# Swapping side chains on a minibinder for a Hydrogenimonas META domain protein

The target is a META domain-containing protein from Hydrogenimonas, possibly just one domain of it. Its binding site spans strands and neighbouring loops, mixing methionines and other hydrophobic side chains with polar and charged ones.

Target sequence: MLKMFLAGCVAILYFTGCAQQPKPVQHVVETVHIEGKRWQLMSFGNHAMVVPQNAWMLLHNERYEGFAGCNGLGGSYEKDGKTIHFAMDPHTMLACPDIKGENEFRKRLLEVDAYDFEDGMLVLKRNGEKSLLFMEFEK

The starting binder, a helical design of 68 residues: SREELEEEIREMLKEIREILKKNPSSAILQKLLQLLIQMYFVAQKHGASKEFKKEIREAMKEVLRAQQ

The binder's second and third helices lie against the target's M42, M121 and M135, with loop residues such as Q53 and D119 around them. Nothing here is measured in a lab: every structure and every verdict comes from computation. Each candidate makes one or more swaps in the parent, the best design so far.

## E3->Q

Swapping E3->Q in helix 1 leaves the modelled interaction about the same. Neither side chain keeps steady contact with the target, which probably explains why removing the charge matters little. The parent stays.

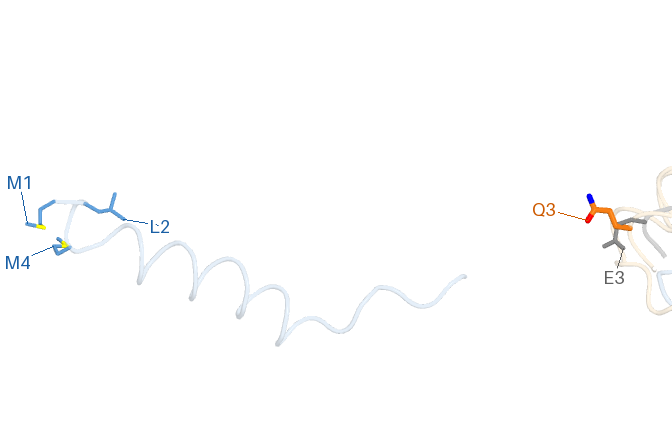
E3->Q, with the old side chain in gray, the new one in orange and target residues M1, L2 and M4 in blue. Throughout, dashed lines are the polar contacts of just the one model drawn; the text goes by what most predictions agree on, which may be fewer bonds.

## E3->Y, I37->F and M60->L

With E3->Y, I37->F and M60->L, the modelled interaction gets much weaker. In the parent, I37 and M60 both rest on the target's M42, and M60 also meets its M135. The candidate cannot be placed reliably. A rigid phenylalanine may crowd this patch, though no single swap can be blamed.

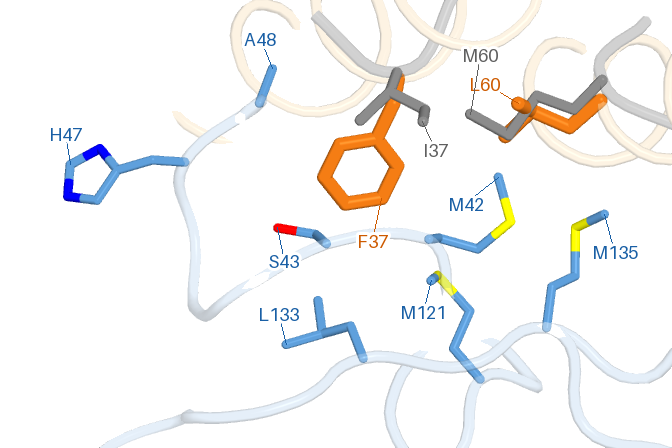
I37->F and M60->L beside target residues M42, S43 and M135.

## L33->N, F41->Q and Q44->D

Combining L33->N, F41->Q and Q44->D sharply weakens the modelled interaction. The parent's F41 covers the target's S43, N46 and L133, while L33 and Q44 only graze the surface. No dependable binding position emerges for the candidate. Plausible costs are lost hydrophobic surface and a new acid near the target's E118 and D119.

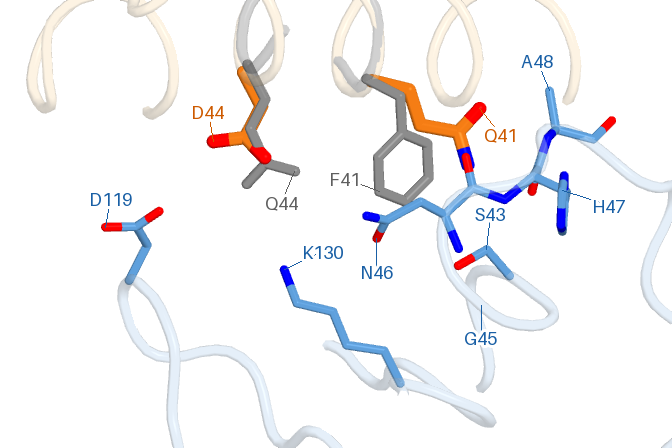
F41->Q and Q44->D, overlaid on the parent's pose, with target residues S43, N46 and D119.

## Q67->M

On its own, Q67->M makes the modelled interaction far weaker. Q67, in the binder's tail, lies against the target's Q53, and with methionine the whole binder's placement becomes uncertain. That contact hardly explains so large a drop.

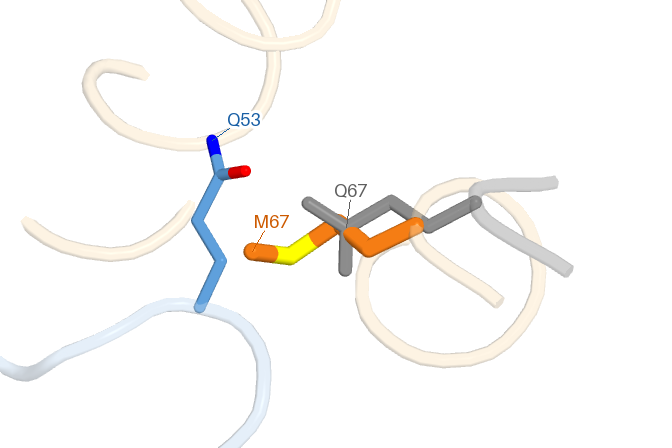
Q67->M next to the target's Q53.

## S26->D

After S26->D, the modelled interaction gets stronger, and this candidate becomes the parent. Serine and aspartate alike only brush the target's Q53, so the benefit may be indirect. Further along helix 2, Q30 gains a hydrogen bond to the backbone of the target's V51, while the binder's L64 settles against the target's M42.

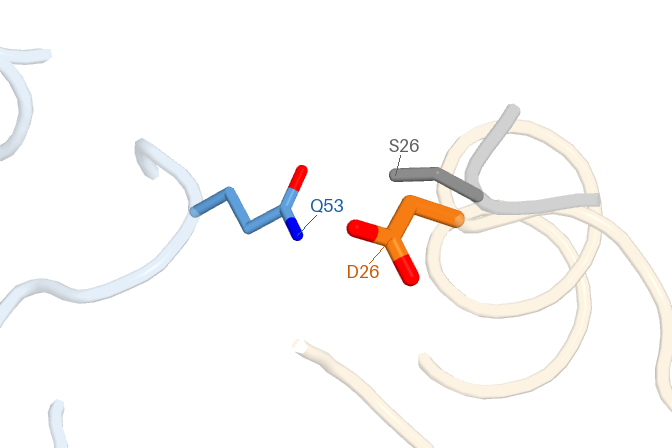
S26->D near the target's Q53.

## Q30->N, I37->V and M60->I

The trio Q30->N, I37->V and M60->I weakens the modelled interaction and is dropped. The shorter N30 hydrogen-bonds to the target's Q53 instead of its V51 backbone. V37 still meets the target's M42, but I60 keeps only M135, and the binder's L64 also leaves M42. Reduced reach is a reasonable guess at the cause.

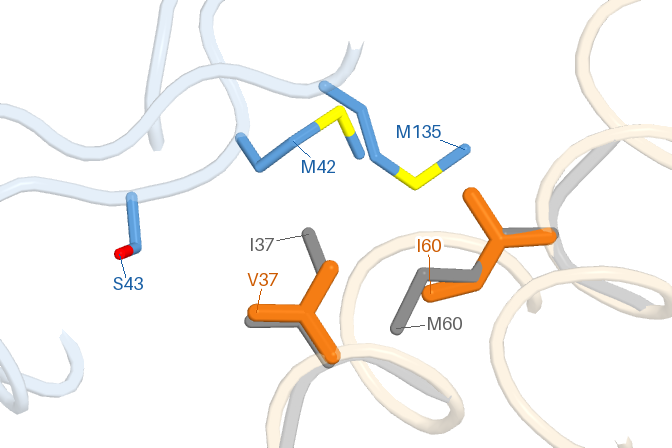
I37->V and M60->I with target residues M42, S43 and M135, the parent overlaid on the new pose.

## N23->G, Y40->F and V63->I

Together, N23->G, Y40->F and V63->I strengthen the modelled interaction, and all three carry forward. Only position 40 is in steady contact. Tyrosine hydrogen-bonds to the target's D119 and leans on its M121, whereas phenylalanine, lacking the hydroxyl, packs against both.

Nearby, the binder's K53 adds packing on D119 and its R57 moves from the target's M121 to G120. The binder's Q30 loses its backbone bond, and L33 its packing on the target's M42. The hydroxyl appears dispensable, but the other swaps could contribute through the binder's fold.

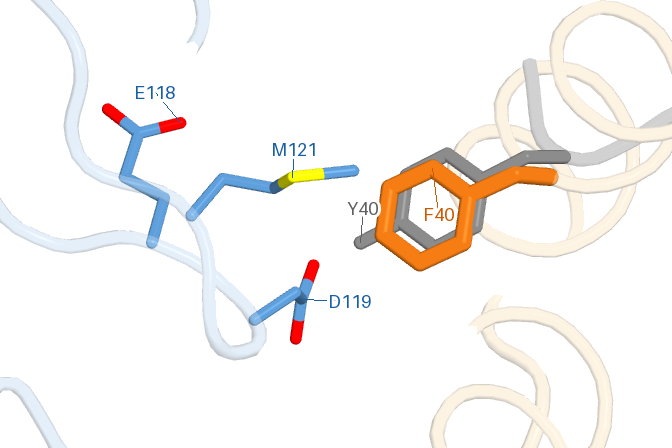
Y40->F among target residues E118, D119 and M121.

## Q67->M in the updated parent

Repeating Q67->M in this background gives a much weaker modelled interaction, so glutamine stays. Methionine packs against the target's Q53, which glutamine only skims here. The contacts do not explain the loss, and show that closer packing alone can mislead.

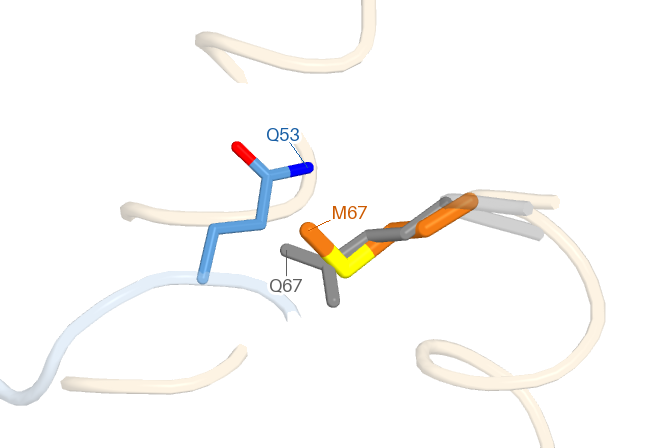
Q67->M in the updated parent, with the target's Q53.

## I37->V, Q38->E and Q67->M

When I37->V and Q38->E accompany Q67->M, the modelled interaction holds level and the parent stays. V37 keeps the target's M42 but loses its A48, and the binder's L33 returns to M42. E38 trades a glancing touch on A48 for a hydrogen bond to the target's H47, while M67's backbone bonds to the target's K139. The companion swaps may offset methionine's cost or let the tail sit differently.

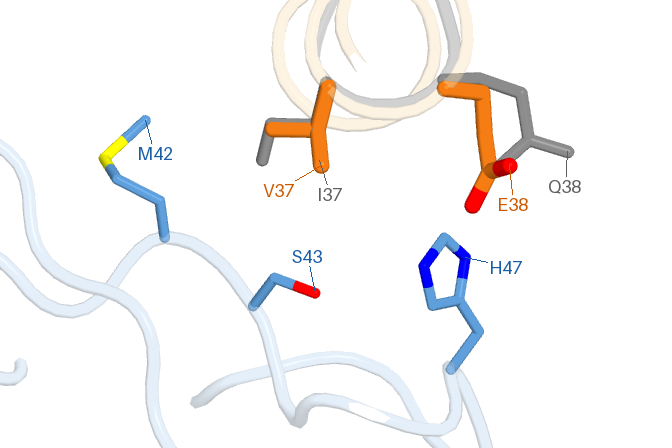
I37->V and Q38->E with target residues M42, S43 and H47, the parent overlaid on the new pose.

## Q34->M

Q34->M makes no appreciable difference to the modelled interaction and is not kept. Glutamine at this helix 2 position rests on the target's V50, and methionine spreads across its A48, M49 and V50. A flexible hydrophobic chain suits that stretch, yet the wider contact brings no predicted gain.

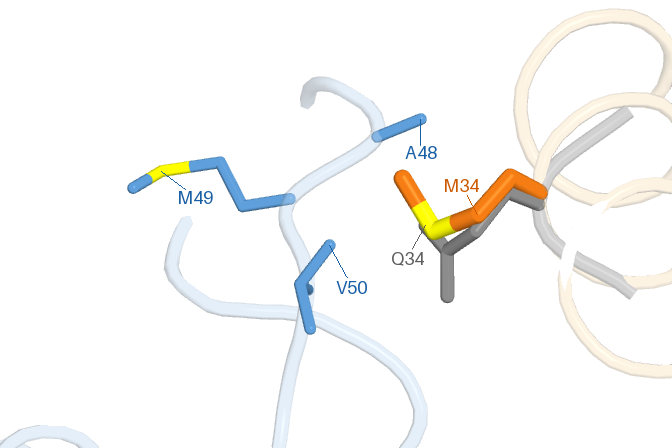
Q34->M alongside target residues A48, M49 and V50.

## K21->A, D26->L and K53->F

With K21->A, D26->L and K53->F, the modelled interaction is essentially unchanged, so the parent remains. Neither A21 nor L26 steadily contacts the target. F53 still lies against the target's D119 but cannot form lysine's salt bridge. The binder shifts, taking I37 off the target's M42 and F41 off its S43. The salt bridge seems replaceable, at least in this combination.

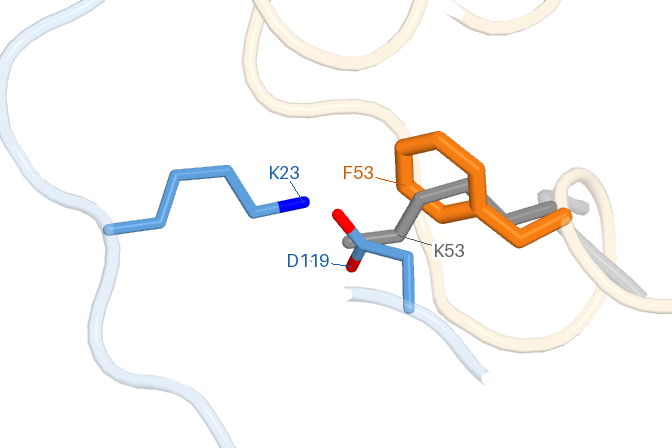
K53->F with target residues K23 and D119, the parent overlaid on the new pose.

## Q34->M, I37->V and M39->L

The combination of Q34->M, I37->V and M39->L yields a stronger modelled interaction and a new parent. M34 stays on the target's V50, V37 holds its M42 while releasing A48, and position 39 has no steady contact before or after.

Meanwhile, the binder's Q30 regains its bond to the target's V51 backbone, and L33 packs on M42 again. A smaller valine might let helix 2 settle, but I37->V also appears in weaker and unchanged candidates, so credit belongs to the set.

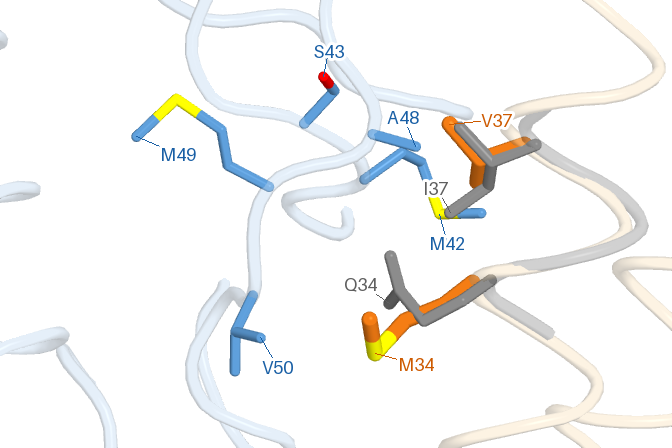
I37->V and Q34->M facing target residues M42, A48 and V50.

## R57->K

Changing R57->K in helix 3 leaves the modelled interaction where it was, and the parent keeps arginine. Lysine preserves the hydrogen bond to the backbone of the target's D119 and the packing on its M135, losing only G120. Either long, positive hydrogen-bond donor seems to serve.

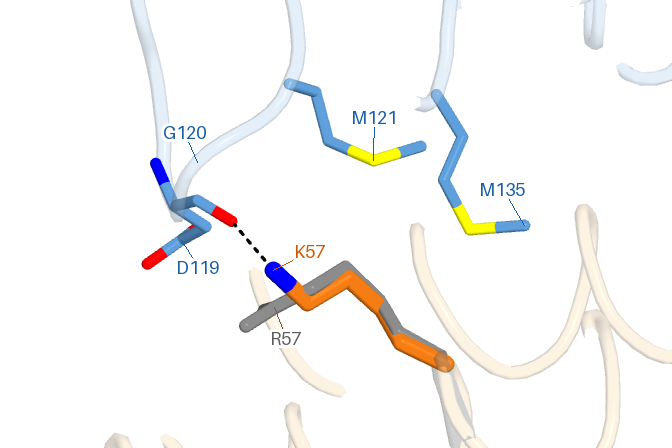
R57->K with target residues D119, G120, M121 and M135.

## L33->T, M34->L and R57->L

Under L33->T, M34->L and R57->L, the modelled interaction becomes much weaker. T33 still meets the target's M42, and L34 covers its A48 and V50. L57 retains the target's M135, but its side chain cannot bond to the D119 backbone.

The binder shifts: Q44 loses its own bond to D119, and F41 leaves the target's S43 and N46. New contacts from the binder's Q30 and V37 apparently do not compensate. Losing the hold on D119 is a plausible cause, though R57->L is not tested alone.

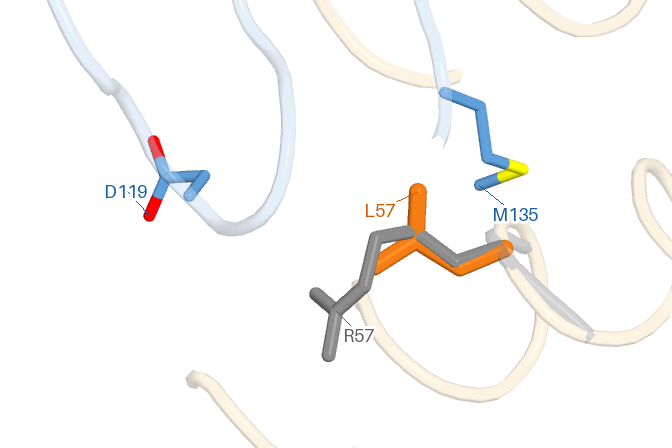
R57->L with target residues D119 and M135, the parent overlaid on the new pose.

## F41->H, Q44->E and R65->Q

Introducing F41->H, Q44->E and R65->Q greatly weakens the modelled interaction. The smaller, more polar H41 only grazes the patch that phenylalanine covers. E44 forms a salt bridge with the target's K130, but replaces a hydrogen bond to its D119 with negative charge near both E118 and D119. Q65 stays on the target's F137, making poorer packing at 41 and repulsion at 44 the likelier causes.

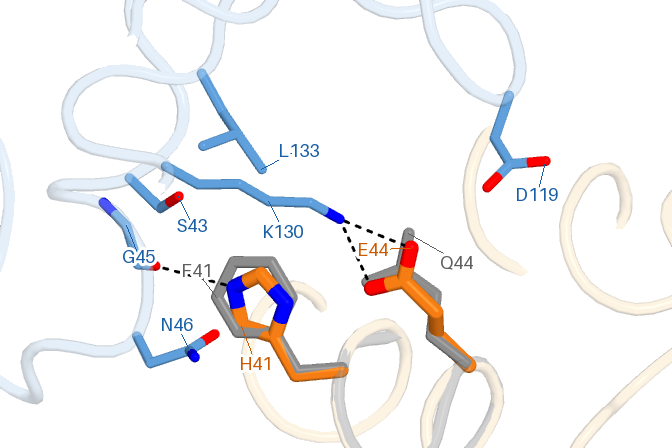
F41->H and Q44->E with target residues S43, N46, D119, K130 and L133, the parent overlaid on the new pose.

## F41->I, R57->F and L64->Y

F41->I, R57->F and L64->Y produce a far weaker modelled interaction, with no trustworthy pose. The swaps remove the ring at 41 and the hydrogen-bond donor at 57, and add bulk where L64 meets the target's Q40 and F137. Any of these could contribute.

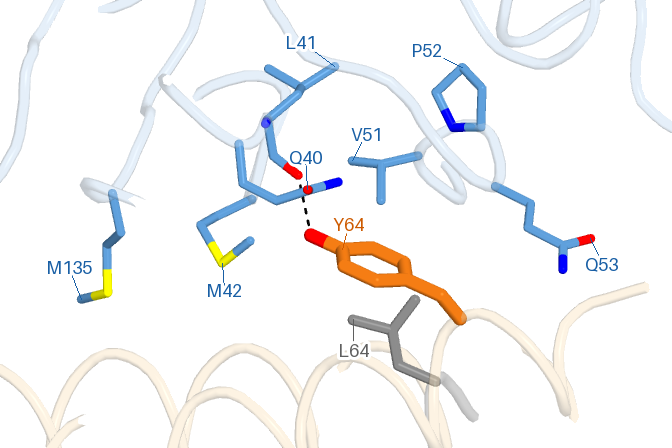
L64->Y near target residues Q40, M42 and M135.

## The resulting design

The best design is the candidate made by Q34->M, I37->V and M39->L, which inherits S26->D, N23->G, Y40->F and V63->I. Its modelled interaction is much stronger than the starting binder's, and its interface is predicted with confidence.

Final sequence: SREELEEEIREMLKEIREILKKGPSDAILQKLLMLLVQLFFVAQKHGASKEFKKEIREAMKEILRAQQ

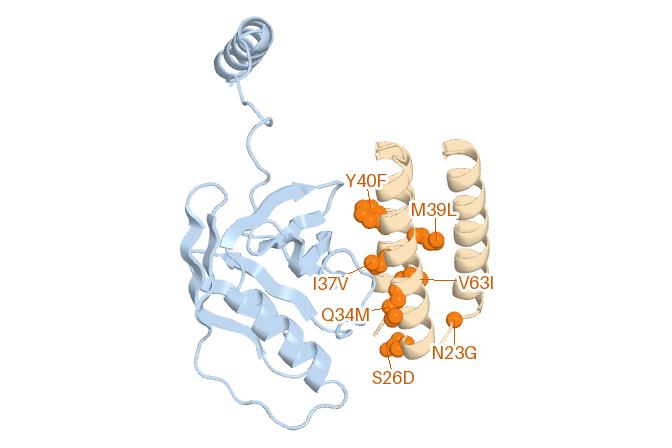
The final complex, with the target in pale blue, the binder in pale orange and side chains that differ from the start as orange spheres.

## What this target wants from a binder

The predictions favor a hydrophobic centre. The binder's L33, V37 and M60 gather on the target's M42, with M60 also on its M135. Aromatic rings suit binder positions 40 and 41, the first over the target's M121 and the second over its S43, N46 and L133. Leucine at 64 covers the target's Q40 and F137.

Around that centre, they favor hydrogen-bond donors with enough reach: glutamine at 30 for the target's V51 backbone, glutamine at 44 for its D119, and arginine or lysine at 57 for the D119 backbone. Aspartate at 26 is the only swap that strengthens the modelled interaction by itself.

The predictions argue against acids at binder position 44, losing the phenylalanine at 41 or methionine at 60, a bulky ring at 37, and hydrophobic replacements at 57, although each warning rests on combined swaps. They also favor keeping glutamine at 67, where methionine alone is costly in both backgrounds and is tolerated only alongside I37->V and Q38->E.